A methionine on one of the target's helices is the most distinctive residue of this site, with the end of the binder's second helix gathered around it. The target is a periplasmic heavy metal sensor from Gammaproteobacteria, or possibly one domain of it. Every structure and binding verdict here comes from computation, with no experimental measurement behind it.

Target sequence: MLYEKILIALASLSISSFAIANYEESFFSSEKLEKKISRMEHILDLNYDQKTNIKEIFDASTKEIKENFNELMIIKKKMMNLNPNNIDYDSEIKSLSLVLGKHISEQAIIHGSLRKLIFNELTEDQRELMNKRFDERDQRSIKRKLRKKVSNLNKNRDRKF

Starting binder: SKEKREAKEILEFLYKYFSEALEEAKEAADDDDDDDGFFFDEYLISILENFVEFFKRMLSRLS

Folding the sequences together gives this model.
């Protein structure tokens, strides 16, 4: 459970940046970054130095995220365009699948490093607050999944009867 | 072929991983009343849907 939660959190961080980088450069605009940092400032009560340092951490990480994501999109496009009738298809699709997996792993590493750098800028009290909010969100997710399972079981029982 | 099976295994793993992440992101978006956006950005859903559809499509080709 804990390891699964950590893995899901890392993936969510990775994919959050994918969404911002993938569809429009405006999602990585200074406006969107400022909104995210202002949200963090409000929730965690960041001081001026913390806010400045976190901004620099995001700026550096954004460059790495964009570069790796561009490589992902190139690989994804190559896989989509590969002709299944090609004599080399099976070997090419395997090779591209491995490279795709590698780049996805690199994105997860970049986001994990980003999270660590941000945590290092926080006080112990701010870290506790952030962890508390994460745990509360995780508990709500567990409750929603249980409610969804119960709803599906009731639907199946009604159908049988 | 062996290589096709191996590609399928990789893509099945990624499909499951991204599908679970997509479900989590959708649930987080529904519960985002207190605006706690550190790890569950609402823009994430669009990317996850794109990757899930991509893996589904590639797995269909390899079936």
């Amino acid at each position: 459970m804990l390891y699964e939660k950590i893995l899901i959190a890392l993936a969510s961080l990775s994919i959050s940046s994918f969404a911002i980088a993938n569809y429009e450069e405006s999602f990585f605009s200074s406006e969107k970054l400022e909104k995210k940092i202002s949200r963090m400032e409000h929730i965690l009560d960041l001081n001026y130095d913390q806010k400045t340092n976190i901004k620099e951490i995001f700026d550096a990480s954004t460059k790495e995220i964009k570069e790796n994501f561009n490589e992902l999109m190139i690989i994804k496009k190559k896989m989509m365009n590969l002709n299944p009738n090609n004599i080399d298809y099976d070997s090419e699709i395997k090779s591209l699948s491995l490279v795709l997996g590698k780049h996805i792993s690199e994105q997860a590493i970049i986001h994990g490093s980003l999270r660590k750098l941000i945590f290092n800028e926080l006080t112990e009290d701010q870290r506790e607050l952030m962890n508390k909010r994460f745990d509360e969100r995780d508990q709500r997710s567990i409750k929603r999944k249980l409610r969804k399972k119960v709803s599906n079981l009731n639907k199946n029982r009604d159908r049988k009867f | 072929s062996k290589e096709k099976r191996e590609a399928k295994e990789i893509l099945e793993f990624l499909y499951k991983y991204f599908s679970e992440a997509l479900e989590e992101a959708k649930e987080a978006a529904d519960d985002d009343d207190d605006d706690d956006g550190f790890f569950f950005d609402e823009y994430l859903i669009s990317i996850l849907e794109n990757f899930v559809e991509f893996f589904k499509r590639m797995l269909s080709r390899l079936s």

The binder has 63 residues, forming two helices joined by a loop rich in aspartate and phenylalanine. That methionine is target M80, and binder F54 and M58 rest on it and its neighbour M79. The binder's first helix runs from target D90 and K94, past I104, to a basic stretch around R144.

The first variant carries L11V+E24H+F40Y+N50S, and owing to these replacements the predicted complex weakens sharply. Binder V11 no longer reaches target M79, H24 gives up the salt bridge to target K145, and Y40 leaves target R137, while S50 preserves the hydrogen bond to target K76. The binder also shifts, and the blame cannot be assigned to any one replacement.

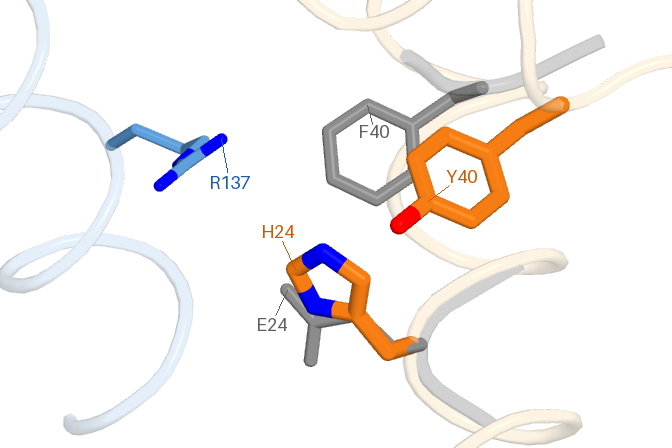
F40Y and E24H near target R137, with the old binder laid onto the new pose, old side chains in gray, new ones in orange and the target in blue. These views use one predicted model apiece and draw its polar contacts as dashes; only those that persist from model to model count as bonds in the text.

Per the model, binding after E3L+Y17W+D32W+Y43L moves steeply downward relative to the starting design. Binder L3 loses target K94, and L43, lacking a hydroxyl, loses the hydrogen bond to target K32. Binder W17 trades target A11 for Y3 and L7, while W32 in the loop finds no lasting partner. The pose changes, and the added hydrophobic surface apparently fails to repay the lost polar contacts.

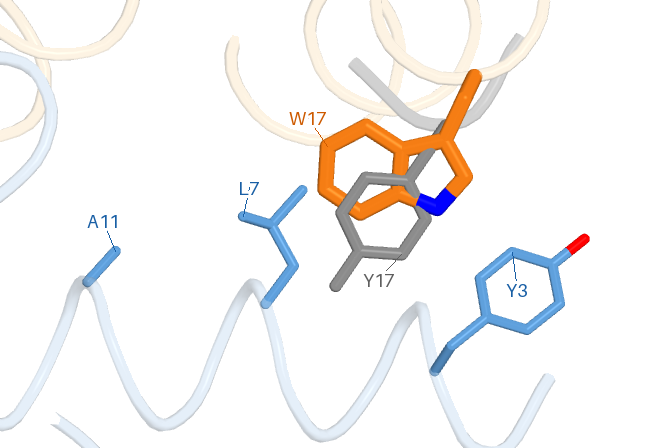
Y17W with target Y3, L7 and A11.

For this binder, I47F is predicted to be binding-neutral. This second-helix position leaves target N22 for F69, a reasonable partner for an aromatic ring. Elsewhere binder F40 gains target A19, but D36 and R57 slip off target R137 and M80, so the changes may cancel.

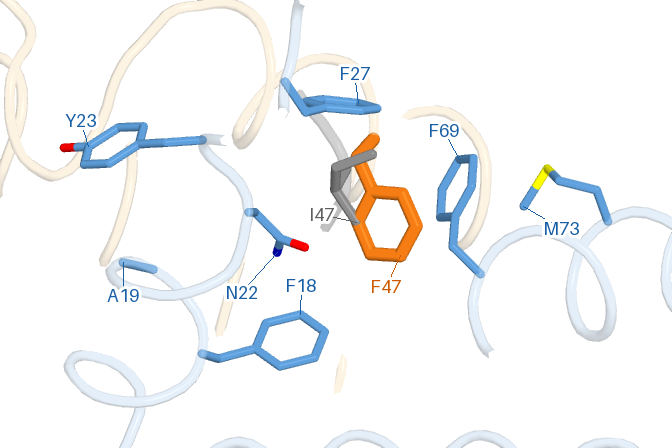
I47F among target residues including N22, Y23 and F69.

Owing to Y17K+F18L+F39Y+F54V, the modelled complex weakens greatly. No reliable placement of the binder emerges, so only the old contacts can be read. Binder Y17 lay on target A11, F18 on target I104, F39 on target M130 and F134, and F54 on the patch around target M80. Altering these aromatics together probably disturbs packing throughout the interface.

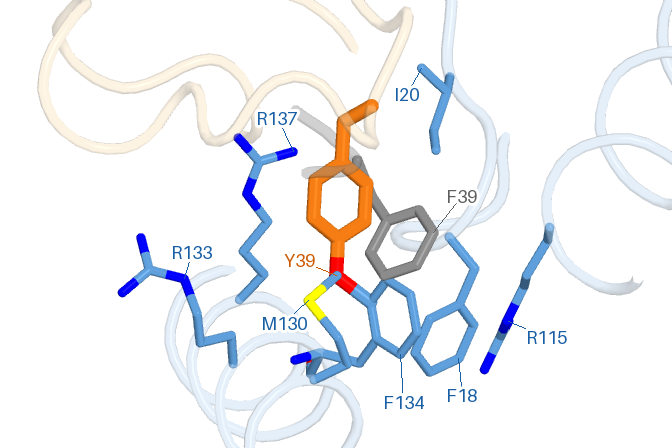
F39Y with target residues including M130, R133 and F134.

Per the model, E3Y+I10V+D31T+D35E sends binding far downward. Binder T31 cannot keep the aspartate's salt bridges to target R140 and R144, and Y3 loses target K94. Binder V10 still sits on target S97 and L98, and E35 moves its salt bridge from target R39 to R133. Removing acids beside basic residues is a plausible cost, though the whole binder also moves.

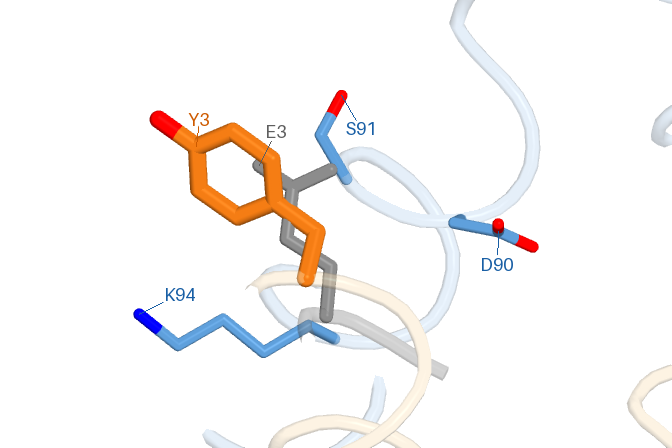
E3Y beside target D90, S91 and K94.

For this binder, E3R is expected to hinder binding. The arginine keeps the glutamate's contacts with target D90, S91 and K94 and even adds a hydrogen bond to S91, while distant binder D36 loses target R137. A likely explanation is charge, since a positive side chain now lies against a target lysine.

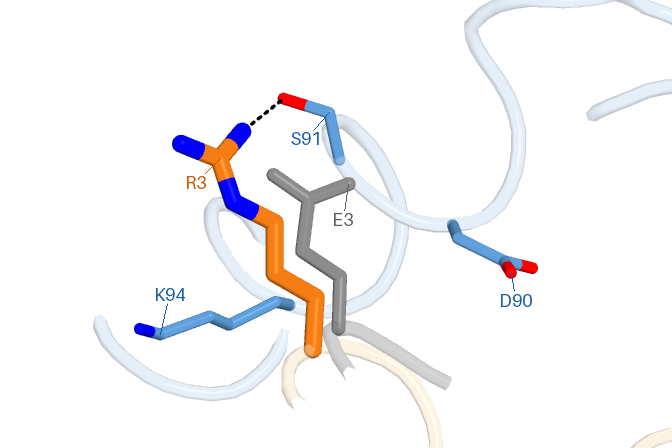
E3R beside target D90, S91 and K94.

With E27Q, the predicted complex stays about as it was. The binder's glutamine still leans on target R144, although a backbone hydrogen bond to that residue disappears. The glutamate made no salt bridge here, which may be why its charge is dispensable.

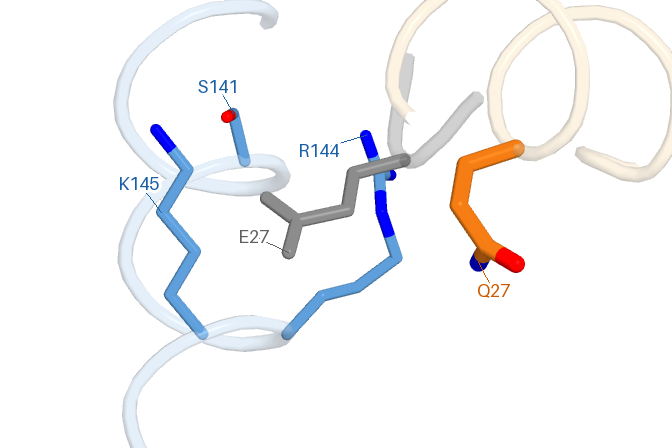
E27Q with target S141, R144 and K145.

Per the model, binding after L62F moves downward. Near the binder's C-terminus, the leucine rested on target Y89, whereas the phenylalanine only grazes target D90 and I93. Binder L11, L14 and M58 also lose hydrophobic contacts, suggesting that the ring unsettles the seating of both helices.

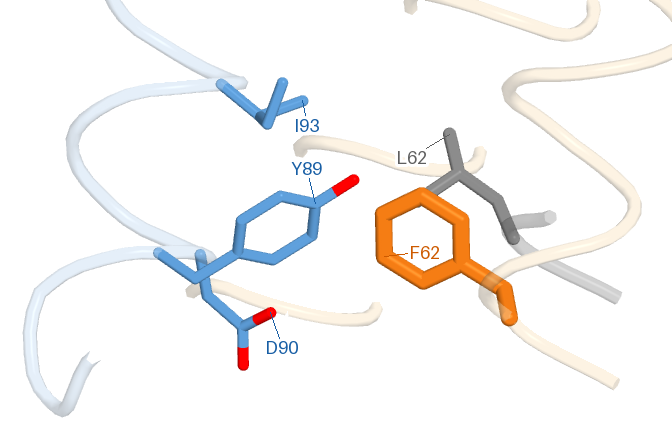
L62F with target Y89, D90 and I93.

For this binder, E3M+L11Y+F40N+L48Y severely hinders predicted binding, leaving no trustworthy bound arrangement. Binder L11 and L48 had lain against target M79 and I15, where tyrosines may be too bulky. The replacements also remove the binder's acid beside target K94 and its ring on target R137, so the cause remains open.

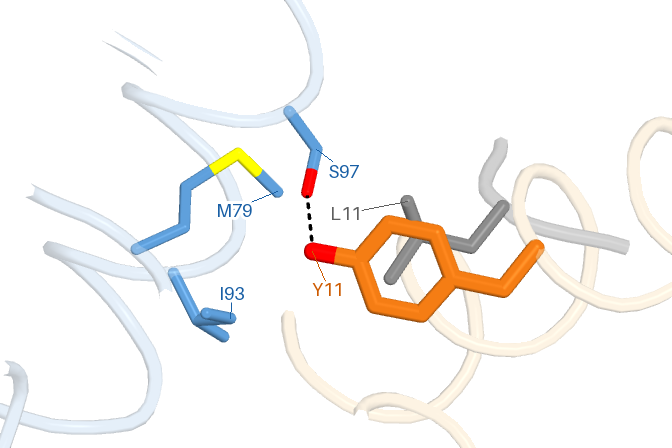
L11Y with target M79, I93 and S97.

With L44Y, the computed complex holds much as before. The leucine in the binder's loop lay on target I15 and S16, and the tyrosine merely brushes target S17 and F18. That so little changes suggests the leucine's packing contributes little.

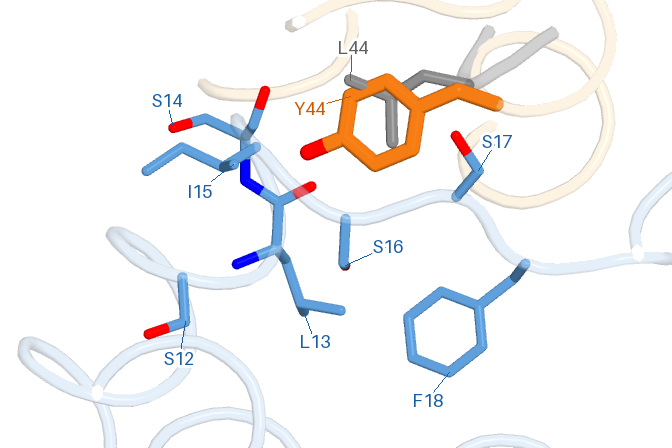
L44Y along the target stretch from S12 to F18.

Per the model, binding after L14I+E27A+L44M+R61K falls a long way. Binder I14 and A27 retain target I104 and R144, respectively, but A27 loses a backbone hydrogen bond and M44 has no stable partner. Binder K61 lacks the arginine's hydrogen bond to the backbone of target M80. The pose shifts too, so these losses cannot be weighed separately, and the starting design is still the best so far.

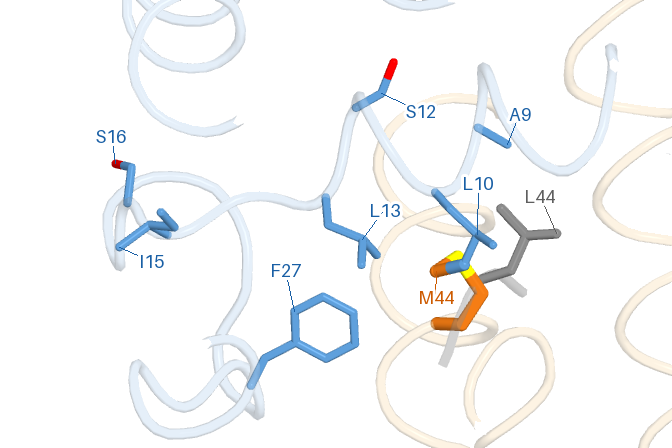
L44M with target residues including I15, S16 and F27.

For this binder, L44K is predicted to help binding. The lysine leaves target I15 and S16 for N22, a polar neighbour that may suit it, with acidic target E24 nearby. The binder resettles: its E6, L11 and L14 gain target Y3, S97 and L10, respectively, while salt bridges to target K145 and R140 are lost. The benefit may owe as much to this new seating as to the lysine's own contact. L44K is carried forward in the best design so far.

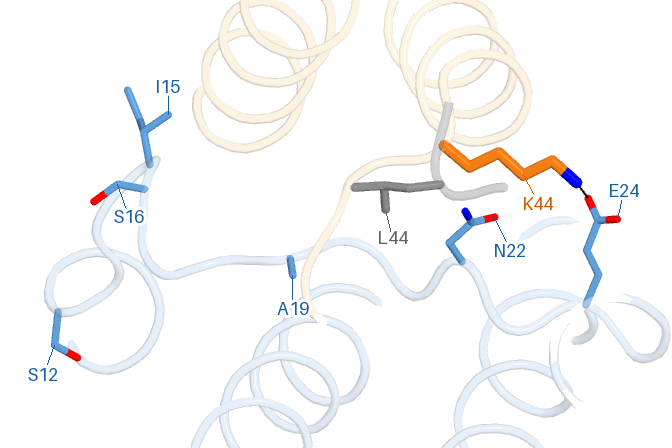
L44K with target residues including I15, S16, N22 and E24.

With F39I added, the modelled complex is about as firm as before. In the resettled loop, binder F39 lies on target R133, F134 and R137, whereas isoleucine turns to target M40 and M130. The neighbouring binder phenylalanines lose some packing, but binder E24 regains its salt bridge to target K145. It looks like an even trade, and F39 stays.

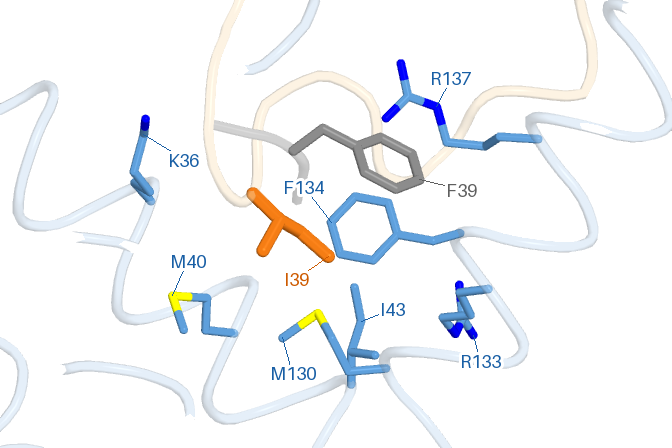
F39I with target residues including M40, M130, F134 and R137.

Per the model, binding after E42D moves neither up nor down relative to the best design so far. Binder E42 only skimmed target N22 and R137, and the aspartate forms a salt bridge with that arginine. The contacts do not explain why this brings no gain, and the replacement is not kept.

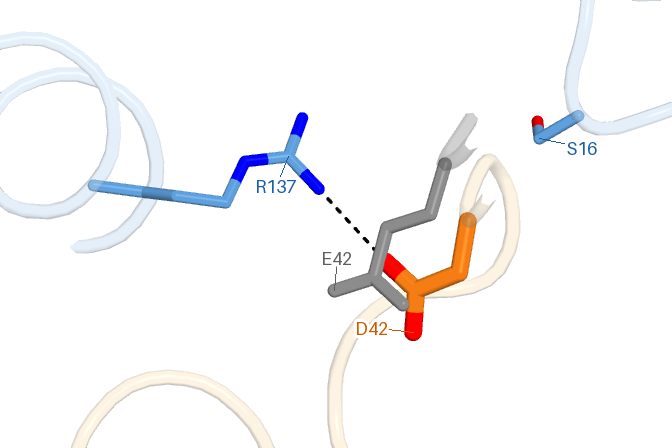
E42D with target S16 and R137.

For this binder, K4E strongly hinders computed binding. Binder K4 lay against target D90, and the replacement puts a negative charge next to that aspartate. Binder L11 and L14 also lose target S97 and L10. Because this is a single replacement, the inference is fairly direct: repulsion at the tip of the first helix probably loosens the packing further along.

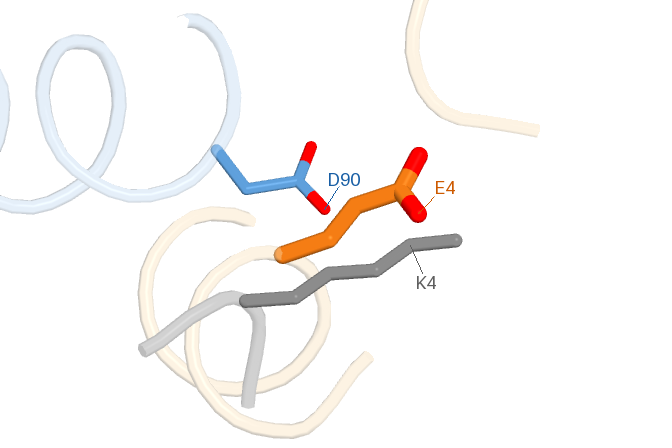
K4E beside target D90.

Owing to E3D+E27D+I47Y+F51W, the predicted complex strengthens. Binder D3 forms a salt bridge with target K94, and D27 turns a glancing contact into a salt bridge with target R144 and a hydrogen bond to S141. On the second helix, Y47 settles on target Y23 and F69, while W51 keeps target M73 and K76 and extends to L72 and L100. Shorter acids seem to place their charges well and larger rings to cover more hydrophobic surface, but no variant isolates any of these replacements. All four join L44K in the best design so far.

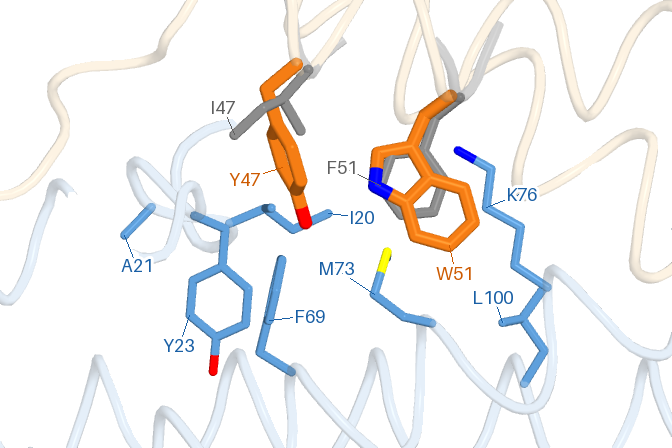
F51W and I47Y with target residues including Y23, F69, M73, K76 and L100.

Per the model, R61L leaves binding roughly level. Binder R61 donated hydrogen bonds to the backbone of target M79 and M80, and leucine loses these while staying against target P84. Those bonds may be worth little where water can compete for them. The design keeps R61.

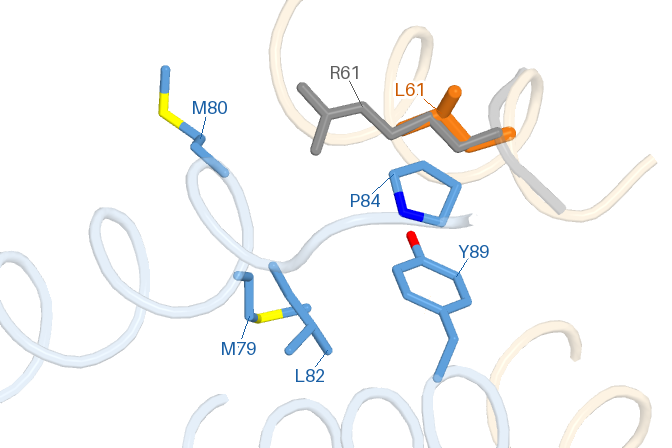
R61L with target residues including M79, M80 and P84.

For this binder, E9V+F13M+K44H+S46E is neutral for predicted binding. Binder V9 and E46 lose hydrogen bonds to target Y3 and E24, respectively, and M13 holds target L10 and A11 but not S14. Binder H44 stays on target N22 and takes over the hydrogen bond to target E24, perhaps offsetting the losses. None of these is adopted.

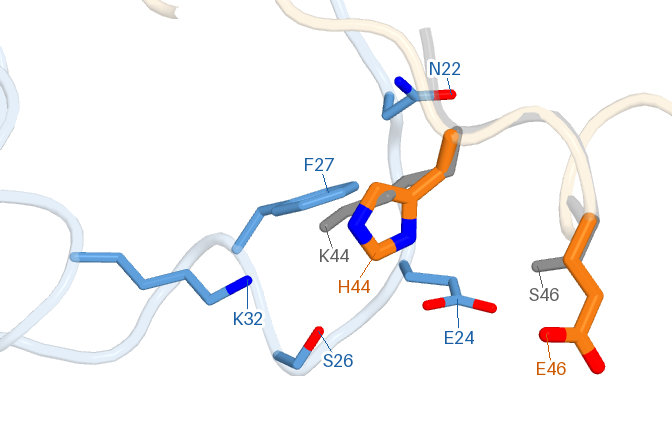
K44H and S46E with target residues including N22 and E24.

Owing to L14W+A21G+E24A+L62D, the modelled complex weakens. Binder W14 reaches beyond target I104 to L10, L13, L100 and G101, and hydrogen-bonds to target S97. However, binder A24 loses the salt bridge to target K145, D62 brings a like charge close to target D90, and G21 may destabilize the first helix. Any benefit from the tryptophan could be masked by its companions.

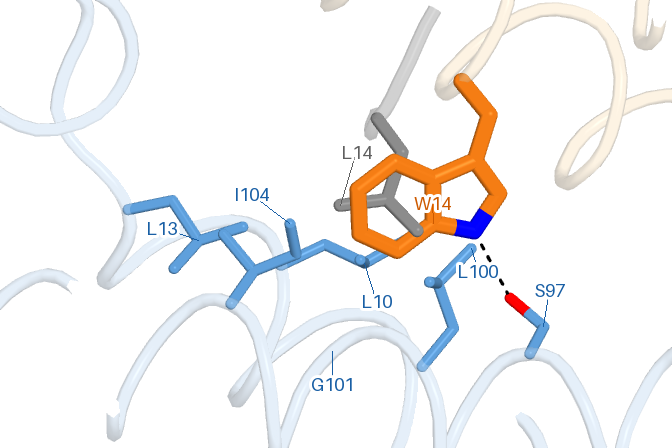
L14W with target L10, L13, S97, L100, G101 and I104.

The best design overall carries E3D+E27D+L44K+I47Y+F51W. It is predicted to bind far better than the starting design, and its interface is modelled with confidence.

Final binder: SKDKREAKEILEFLYKYFSEALEEAKDAADDDDDDDGFFFDEYKISYLENWVEFFKRMLSRLS

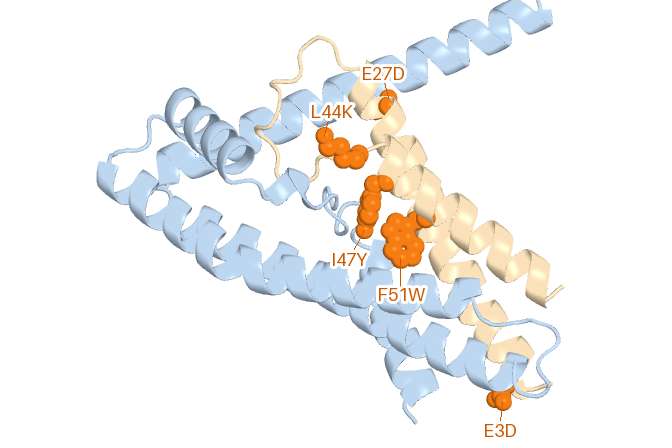
The whole final complex, with the target in pale blue, the binder in pale orange and side chains that differ from the start as orange spheres.

The predictions favor a binder that combines broad hydrophobic packing with locally matched charges. On its second helix, that means large aromatics at 47 and 51 facing target Y23, F69, M73 and L100, with F54 and M58 over target M79 and M80. The binder's first helix supplies nonpolar I10, L14 and F18 along target L98 and I104, and its loop adds phenylalanines at 38 to 40, though isoleucine is tolerated at 39. At binder 44, lysine beside target N22 is preferred to leucine.

Acids are favored at binder 3 and 6, beside target K94, and at 24, 27, 30 and 31, along the target's basic stretch from R140 to K148. Binder 4 is best left a lysine next to target D90. The clearest things to avoid are an acid at binder 4, an arginine at 3 and a phenylalanine at 62. An acid at 62 and the removal of several interface aromatics are also suspect, although they were only tried in combination. An extra hydrogen bond or salt bridge does not by itself ensure better predicted binding, so each replacement is best judged by how the whole binder sits afterwards.